Designing an antibody against Sm D2

The starting design is an antibody Fv that sits with loops from both chains against the strands of its target, small nuclear ribonucleoprotein Sm D2 from Lotharella.

Starting design: VH: DVHLQESGPGLVKPSQSLSLTCYVTGYSITSKYWWTWIRQFPGNKLEWMGYILASGSTLYNPSLKNRISITRDTSKNQFFLKLNSVTAEDTASYYCAAPSPDDILKMKYWGQGTTLTVSS VL: QIVLTQSPAIMSASPGEKVTLTCSASSTIRTSALYWYQQKPGSSPKLWIYSTSNLASGVPARFSGSGSGTSYSLTISSLEAEDGASYFCHQLYRALSTFGGGTKLEIK

Target: MDDNNSKFGSGPFILLKKSLTASAKIYVLTNDHHKFTGYLRSFDKHCNLIIENVTEIWHEKKKNNKKIITKEKYSPIIFLRGDTIIIVSKFHAN

Predicted starting complex, target first:
Amino acid sequence: MDDNNSKFGSGPFILLKKSLTASAKIYVLTNDHHKFTGYLRSFDKHCNLIIENVTEIWHEKKKNNKKIITKEKYSPIIFLRGDTIIIVSKFHAN
Amino acid sequence: DVHLQESGPGLVKPSQSLSLTCYVTGYSITSKYWWTWIRQFPGNKLEWMGYILASGSTLYNPSLKNRISITRDTSKNQFFLKLNSVTAEDTASYYCAAPSPDDILKMKYWGQGTTLTVSS
Amino acid sequence: QIVLTQSPAIMSASPGEKVTLTCSASSTIRTSALYWYQQKPGSSPKLWIYSTSNLASGVPARFSGSGSGTSYSLTISSLEAEDGASYFCHQLYRALSTFGGGTKLEIK
Repeated sequence: MDDNNSKFGSGPFILLKKSLTASAKIYVLTNDHHKFTGYLRSFDKHCNLIIENVTEIWHEKKKNNKKIITKEKYSPIIFLRGDTIIIVSKFHAN
Repeated sequence: DVHLQESGPGLVKPSQSLSLTCYVTGYSITSKYWWTWIRQFPGNKLEWMGYILASGSTLYNPSLKNRISITRDTSKNQFFLKLNSVTAEDTASYYCAAPSPDDILKMKYWGQGTTLTVSS
Repeated sequence: QIVLTQSPAIMSASPGEKVTLTCSASSTIRTSALYWYQQKPGSSPKLWIYSTSNLASGVPARFSGSGSGTSYSLTISSLEAEDGASYFCHQLYRALSTFGGGTKLEIK
């Protein structure tokens, strides 16, 4: 029926399986230091993710004086490859 | 495994809508994947048109603006393409495609394609 | 939106030659988001290389892929007659999917 459930019933993918079943919001940090929050819709054994209603947050340095600015982007759907992911966790507001 | 087959009218007049069906077997379109339409113009250029997720959410190529609609019938395990206000520039081969179950970002399964001609 | 540019549109080469096809992106993309497809006349495209350098199942070892940033390539180390096809680069990154214009490789 659901291939994600049959393949990922134990081990490190328990969080992804639970989040998919509950339609829960997740947090993802990628190796370029971008942060994503959204609703998990699918994943596979490589930890590739399909996420909906995604807010992406990252920081950029201004050229002089090292000032940091925060950037934000909304995407209705995001595909993330597992090899770019550092952390996946349950999303907790504030 | 997953099998995809396109069906459509072959010929459409300018200013009308084209409508295509993708018949899916071997997997439920509501389970976990994204399901997509891609077209190939004369001269071989490929263009991604849009996709529908297992949840029913859609995302479209901005170049198609408000002309495109992708829908589905979950009881028949089919998804559909509608493209409004067609012109000769919409003449192309149309493919439906889907990812591998083992890697949801590899677009492995393609239908045979169906040619659609827009002609007066 | 990212534009992928492949040139030349048509390339000819003889069996045994080394062939390199190029794909340029309008902005930096991740190596994990870059794909190549092979298409022969009358057939649908086939996934050939994924995540820049990984060969899809059944792809001969003479094929390889490389690149980073905005510059990517597909290389055939020793061309065979069966390699005559159109080759497309493709990116699927975050929300959007785009294809390059393709290079038709003709065997002399």

Numbering is sequential along each chain rather than by an antibody scheme. Heavy Trp34, Tyr51 and Leu105 and light Leu92 surround target Phe79, while heavy Ile104 lies against target Ser42 to Asp44, Asn48 and Ile50. All structures and binding outcomes here are computed, not measured.

Does heavy Ile104Val with light Ala33Thr improve or worsen binding? It worsens predicted binding. Valine keeps the backbone hydrogen bond and packing with target Asp44 but no longer reaches Ser42, Phe43, Asn48 or Ile50. Light Thr33 loses alanine's faint touch on target Arg81. The shorter heavy side chain is the likelier cause, though the substitutions are not tested apart.

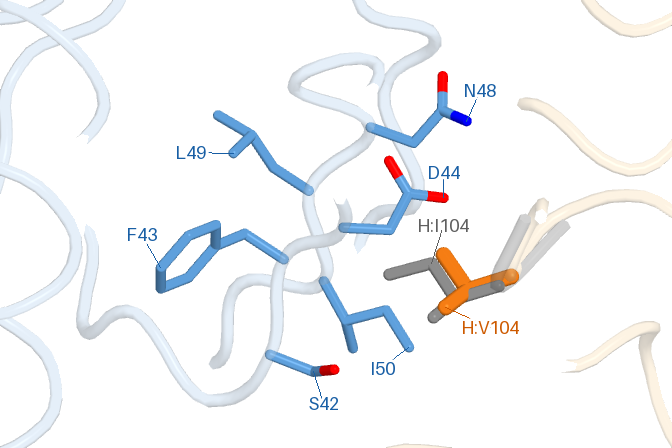
Heavy Ile104Val is shown near target Asp44, Asn48 and Ile50, with the old side chain gray, the new one orange and target residues blue. Throughout, dashed lines are the polar contacts of just the one model drawn; only those that persist from model to model count as bonds in the text.

Could you say whether heavy Tyr51Lys and Leu105Thr with light Arg94Gln make a favourable change? No, the prediction is strongly unfavourable. Previously, heavy Tyr51 and Leu105 both met target Phe79, and light Arg94 formed salt bridges with target Asp32 and Glu56. The candidate cannot be placed reliably, so its contacts are unknown, but it plausibly sacrifices both hydrophobic cover and charge pairing.

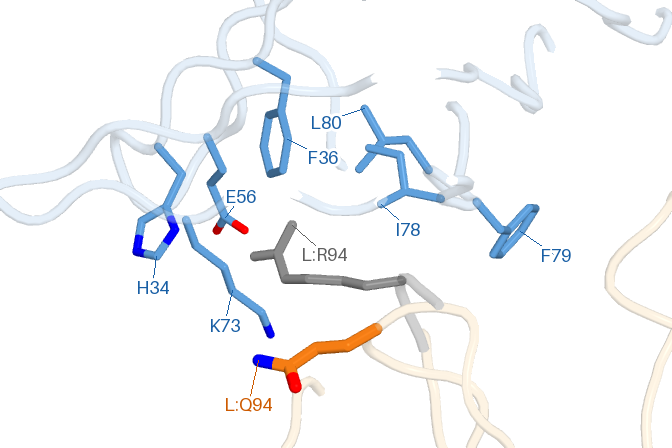
Light Arg94Gln is shown with target Phe36, Glu56 and Ile78.

Would heavy Tyr27His and Tyr51Asp hurt how the binder sticks? Yes, they are predicted to hurt badly, leaving no dependable binding arrangement. Heavy Tyr27 has no lasting target contact to lose, which points to position 51. A short, charged aspartate is probably a poor replacement for a ring lying against hydrophobic target Ile77 and Phe79.

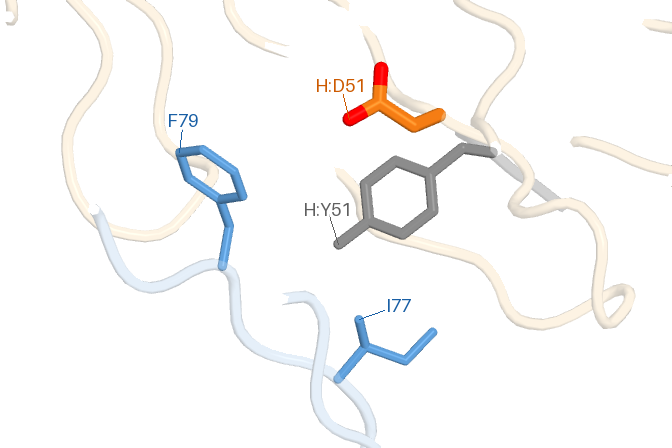
Heavy Tyr51Asp is shown with target Ile77 and Phe79.

Do light Ser32Gln, Leu92His and Arg94Val improve or worsen binding? They greatly worsen it in the model. Light Gln32 adds target Thr84 to its contact with Arg81, and light His92 still meets target Phe79, though with a more polar ring. Light Val94 gives up the salt bridges and the packing against target Phe36 and Ile78, perhaps because it lacks arginine's reach and charge. The starting design stays.

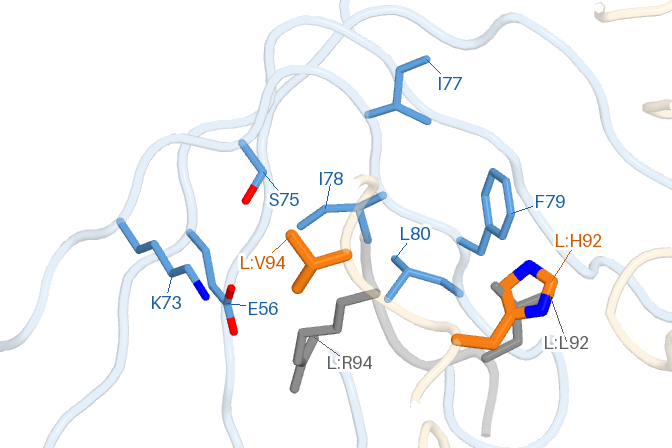
Light Arg94Val and Leu92His are shown with target Glu56, Ile78 and Phe79.

Are heavy Tyr33His and Leu53Ile favourable? Yes, they are predicted to be, and this candidate becomes the best design so far. Heavy His33 brushes target Ser42, where tyrosine had no steady partner. Heavy Ile53 keeps target Ile50 and Ile77 while trading Glu52 for Arg41. Branching closer to the backbone may suit this surface, but either substitution could be responsible.

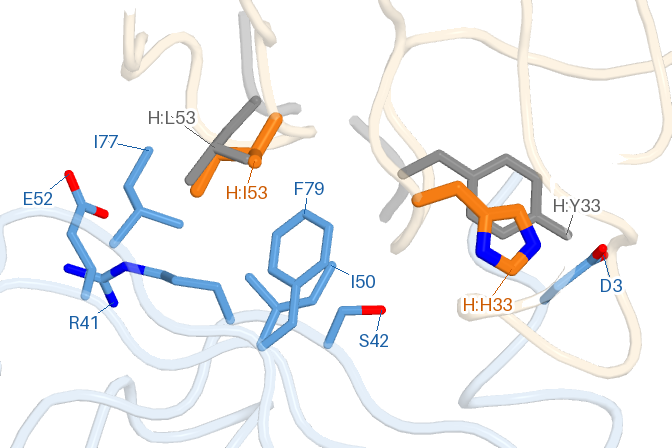
Heavy Leu53Ile and Tyr33His are shown with target Arg41, Ser42 and Ile50.

Would heavy Trp34Met and Asp102Glu with light Ser32His and Ala33Gln hurt? Yes, weaker binding is expected. Heavy Met34 keeps target Phe79 but loses Ile50, and heavy Glu102 lacks aspartate's salt bridge to target Lys7. Light His32 exchanges hydrogen bonds to target Arg81 for packing. A new hydrogen bond from light Gln33 to the backbone of target Phe79 apparently cannot compensate.

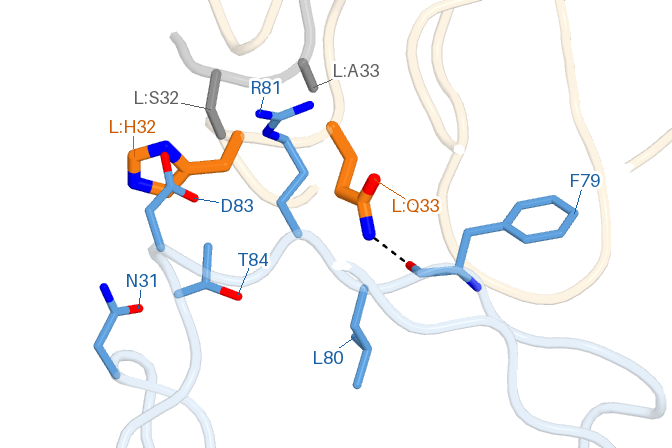
Light Ser32His and Ala33Gln are shown with target Phe79, Arg81 and Asp83.

Can you tell whether heavy Tyr51Arg and Asp102Asn improve or worsen binding? They worsen the prediction sharply, and no trustworthy placement emerges. Arginine removes the ring beside target Phe79, while asparagine removes the charge that paired with target Lys7. Lysine, aspartate and arginine at heavy 51 have now all accompanied large setbacks, suggesting that charge of either sign fits poorly there.

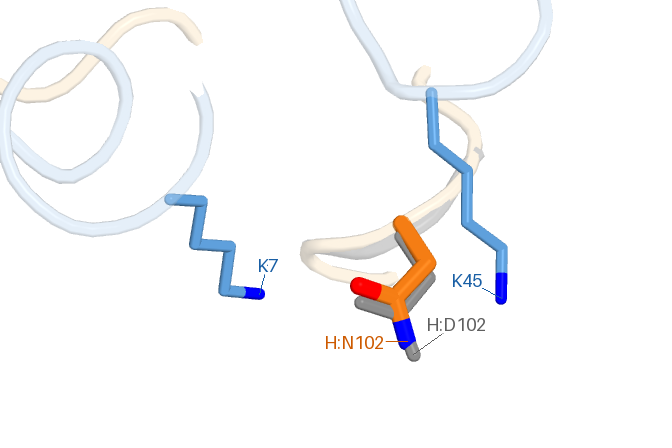
Heavy Asp102Asn is laid onto the earlier design's pose beside target Lys7 and Lys45.

Is it favourable to combine heavy Ser55Leu and Leu105Phe with light Ser32Thr? Yes, modelled binding improves, and all three are carried forward. Heavy Phe105 retains target Asn48, Phe79 and Arg81 and adds Leu80, so its larger ring may fill the site better. Heavy Leu55 trades a hydrogen bond with target Glu52 for packing against Arg41. Light Thr32 keeps its backbone bond to target Arg81 while its hydroxyl switches to Asp83. Their separate contributions are unknown.

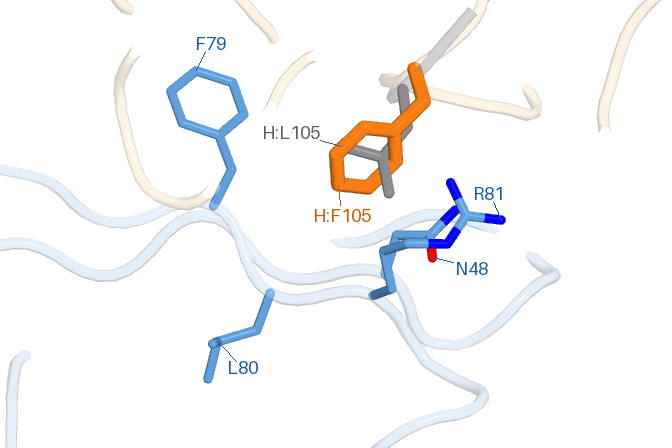
Heavy Leu105Phe is shown with target Asn48, Phe79, Leu80 and Arg81.

Would heavy Leu55Tyr, Asp102Lys and Phe105Tyr with light Arg30Ser hurt? Yes, the predicted harm is large. The binder shifts, and heavy Tyr55 meets target Phe8 instead of Arg41. Heavy Tyr105 hydrogen-bonds to target Asn48 and the Gly82 backbone but leaves Phe79 and Leu80. Heavy Lys102 and light Ser30 lose salt bridges to target Lys45 and Asp83, respectively. The new polar contacts seem a poor exchange for the lost packing and charge pairs.

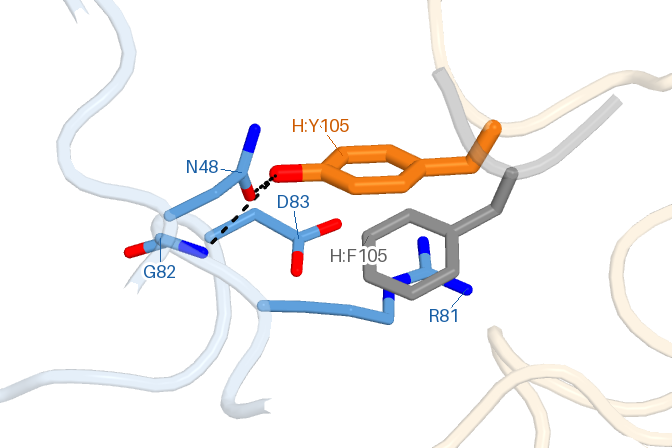
Heavy Phe105Tyr is shown near target Asn48 and Gly82, with the old binder laid onto the new pose.

Do heavy Lys32Ile, Ala54Ser, Leu55Phe and Lys106Arg improve or worsen binding? They improve computed binding, and all join the best design so far. Heavy Phe55 keeps target Arg41 and reaches Leu20, while heavy Ile32 loses lysine's contacts with target Leu20 and Ser42. Heavy Ser54 only grazes the target, and heavy 106 has no steady contact before or after. The broader ring might help, but the contacts do not settle the cause.

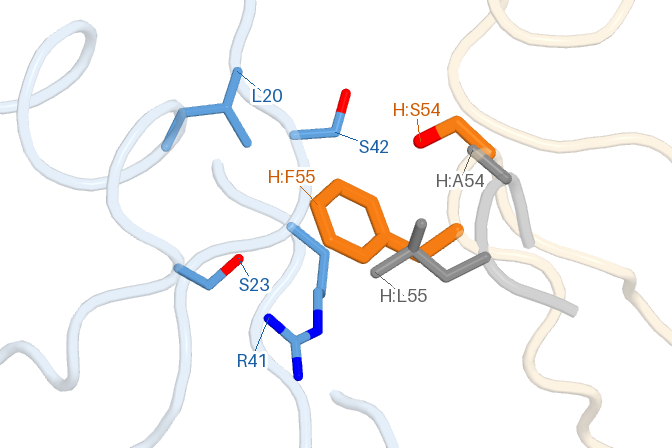
Heavy Leu55Phe and Ala54Ser are shown with target Leu20, Arg41 and Ser42.

Could you say whether heavy Ser57Ile and Asp102Glu are favourable? No, they are predicted to be very unfavourable. Isoleucine rests against target Glu52 and Ile77 but cannot supply serine's hydrogen bond to Glu52. Glutamate still touches target Lys45 yet loses the salt bridges to it and Lys7. Keeping a charge may not be enough when a longer side chain displaces it.

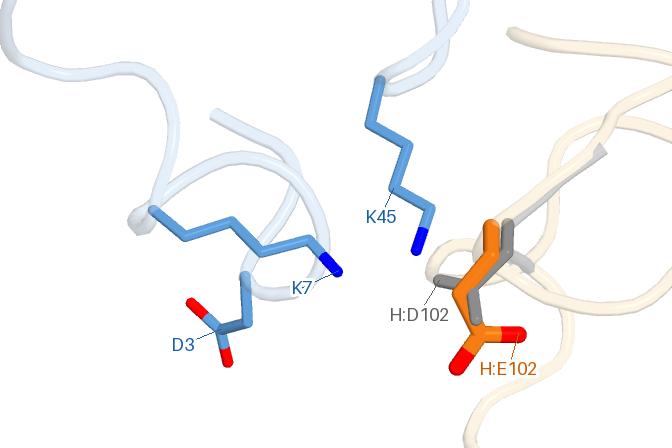
Heavy Asp102Glu is shown with target Lys7 and Lys45.

Would heavy Ile53Leu and Leu59Pro with light Leu92Lys and Ala95Asn hurt? Yes, severely in the prediction, which offers no reliable complex. Beforehand, heavy Ile53 meets target Arg41, Ile50 and Ile77, light Leu92 meets target Phe79, and the other two only skim the surface. Leucine at heavy 53 was tolerated in the starting design, so a charge beside target Phe79 or proline's backbone constraint is more suspect.

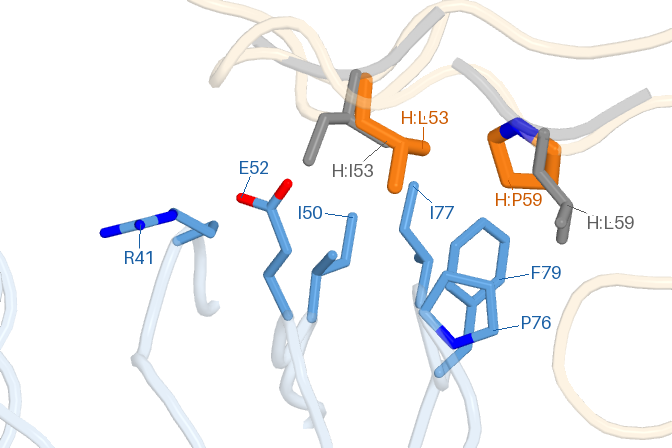
Heavy Ile53Leu and Leu59Pro are laid onto the earlier design's pose near target Ile50, Pro76 and Ile77.

Do heavy Ser31Trp and Ser57Tyr improve or worsen binding? They make predicted binding much worse, and the binder's position becomes uncertain. Heavy Ser31 had only brushed target Met1, whereas heavy Ser57 hydrogen-bonded to target Glu52. Either ring could crowd the interface, and the earlier isoleucine candidate also fits a preference for a small polar residue at heavy 57.

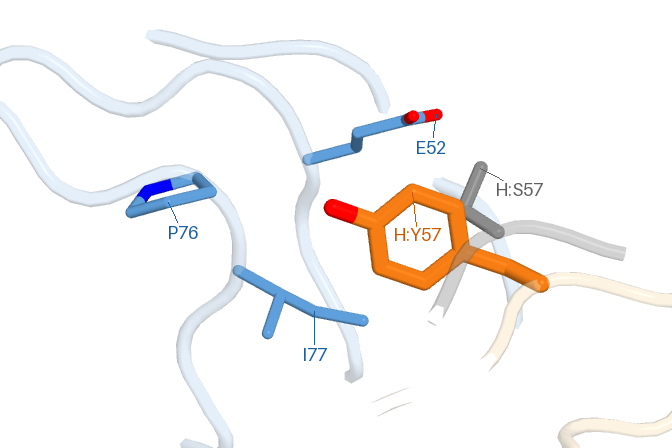
Heavy Ser57Tyr is shown with target Glu52, Pro76 and Ile77.

Are heavy His33Pro and Trp34Phe with light Thr32Ser and Ala95Ser a favourable change? No, they are modelled as unfavourable. Proline loses histidine's hydrogen bond to target Ser42 and its packing against Asp44, while heavy Phe34 keeps target Phe79. The light serines gain hydrogen bonds to target Arg81, Asp83 and the Ile77 backbone. However, heavy Ile53 and Ile104 lose some hydrophobic contacts, and together the losses may outweigh those gains.

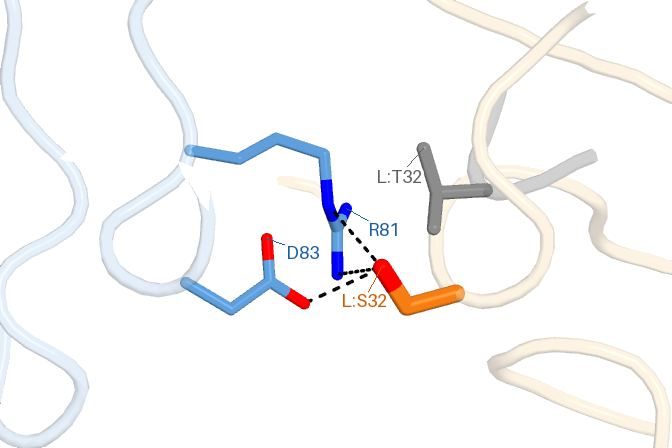
Light Thr32Ser is shown with target Arg81 and Asp83.

Would heavy Phe55Leu and light Tyr35Trp hurt? No, they are predicted to have no real effect, and the best design so far stays. Heavy Leu55 loses target Leu20 and only grazes Arg41, while light Trp35 loses a faint touch on target Arg81. Unless the substitutions offset each other, the ring at heavy 55 matters less than its contacts suggest.

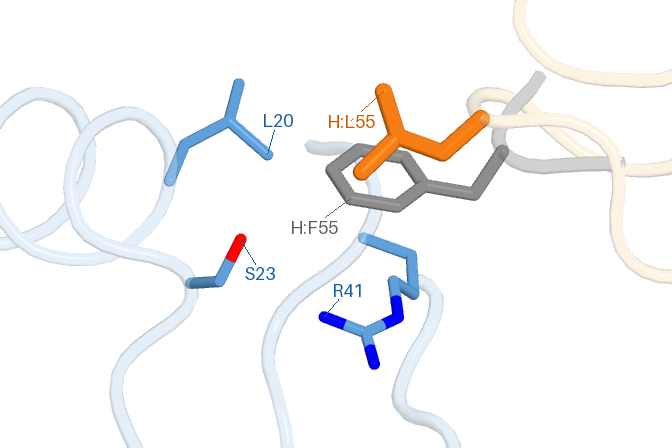
Heavy Phe55Leu is shown with target Leu20, Ser23 and Arg41.

The best design overall carries heavy Lys32Ile, Tyr33His, Leu53Ile, Ala54Ser, Ser55Phe, Leu105Phe and Lys106Arg, plus light Ser32Thr. Its interface is modelled with confidence, and its predicted binding is far better than that of the starting design.

Final design: VH: DVHLQESGPGLVKPSQSLSLTCYVTGYSITSIHWWTWIRQFPGNKLEWMGYIISFGSTLYNPSLKNRISITRDTSKNQFFLKLNSVTAEDTASYYCAAPSPDDIFRMKYWGQGTTLTVSS VL: QIVLTQSPAIMSASPGEKVTLTCSASSTIRTTALYWYQQKPGSSPKLWIYSTSNLASGVPARFSGSGSGTSYSLTISSLEAEDGASYFCHQLYRALSTFGGGTKLEIK

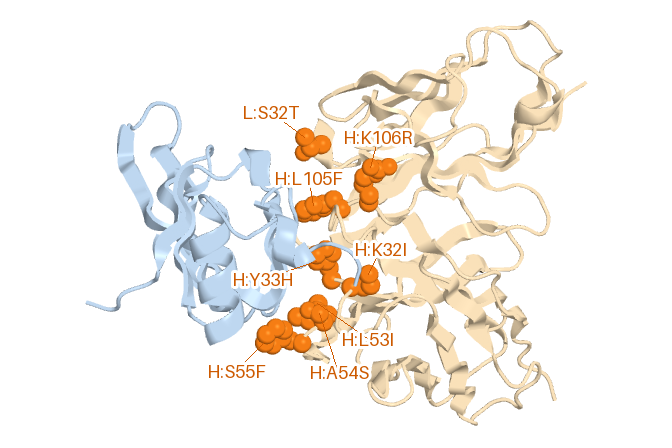
The final complex shows the target in pale blue and the binder in pale orange, with side chains that differ from the start as orange spheres.

Against this target, the predictions favour hydrophobic cover around target Phe79, supplied by aromatic rings at heavy 34, 51 and 105 and leucine at light 92. Isoleucines at heavy 53 and 104 extend that cover over target Ile50, and a long arginine at light 94 reaches target Phe36 and Ile78. Around this core, they favour well-placed polar groups: histidine at heavy 33 for target Ser42, serine at heavy 57 for target Glu52, and aspartate at heavy 102 for target Lys7 and Lys45. Heavy 55 appears to accept leucine or phenylalanine.

Because every candidate combines substitutions, these preferences remain inferences. The predictions argue against placing charge beside target Phe79, shortening heavy 104 or light 94, enlarging heavy 57, replacing heavy Asp102, or giving up core packing to gain hydrogen bonds.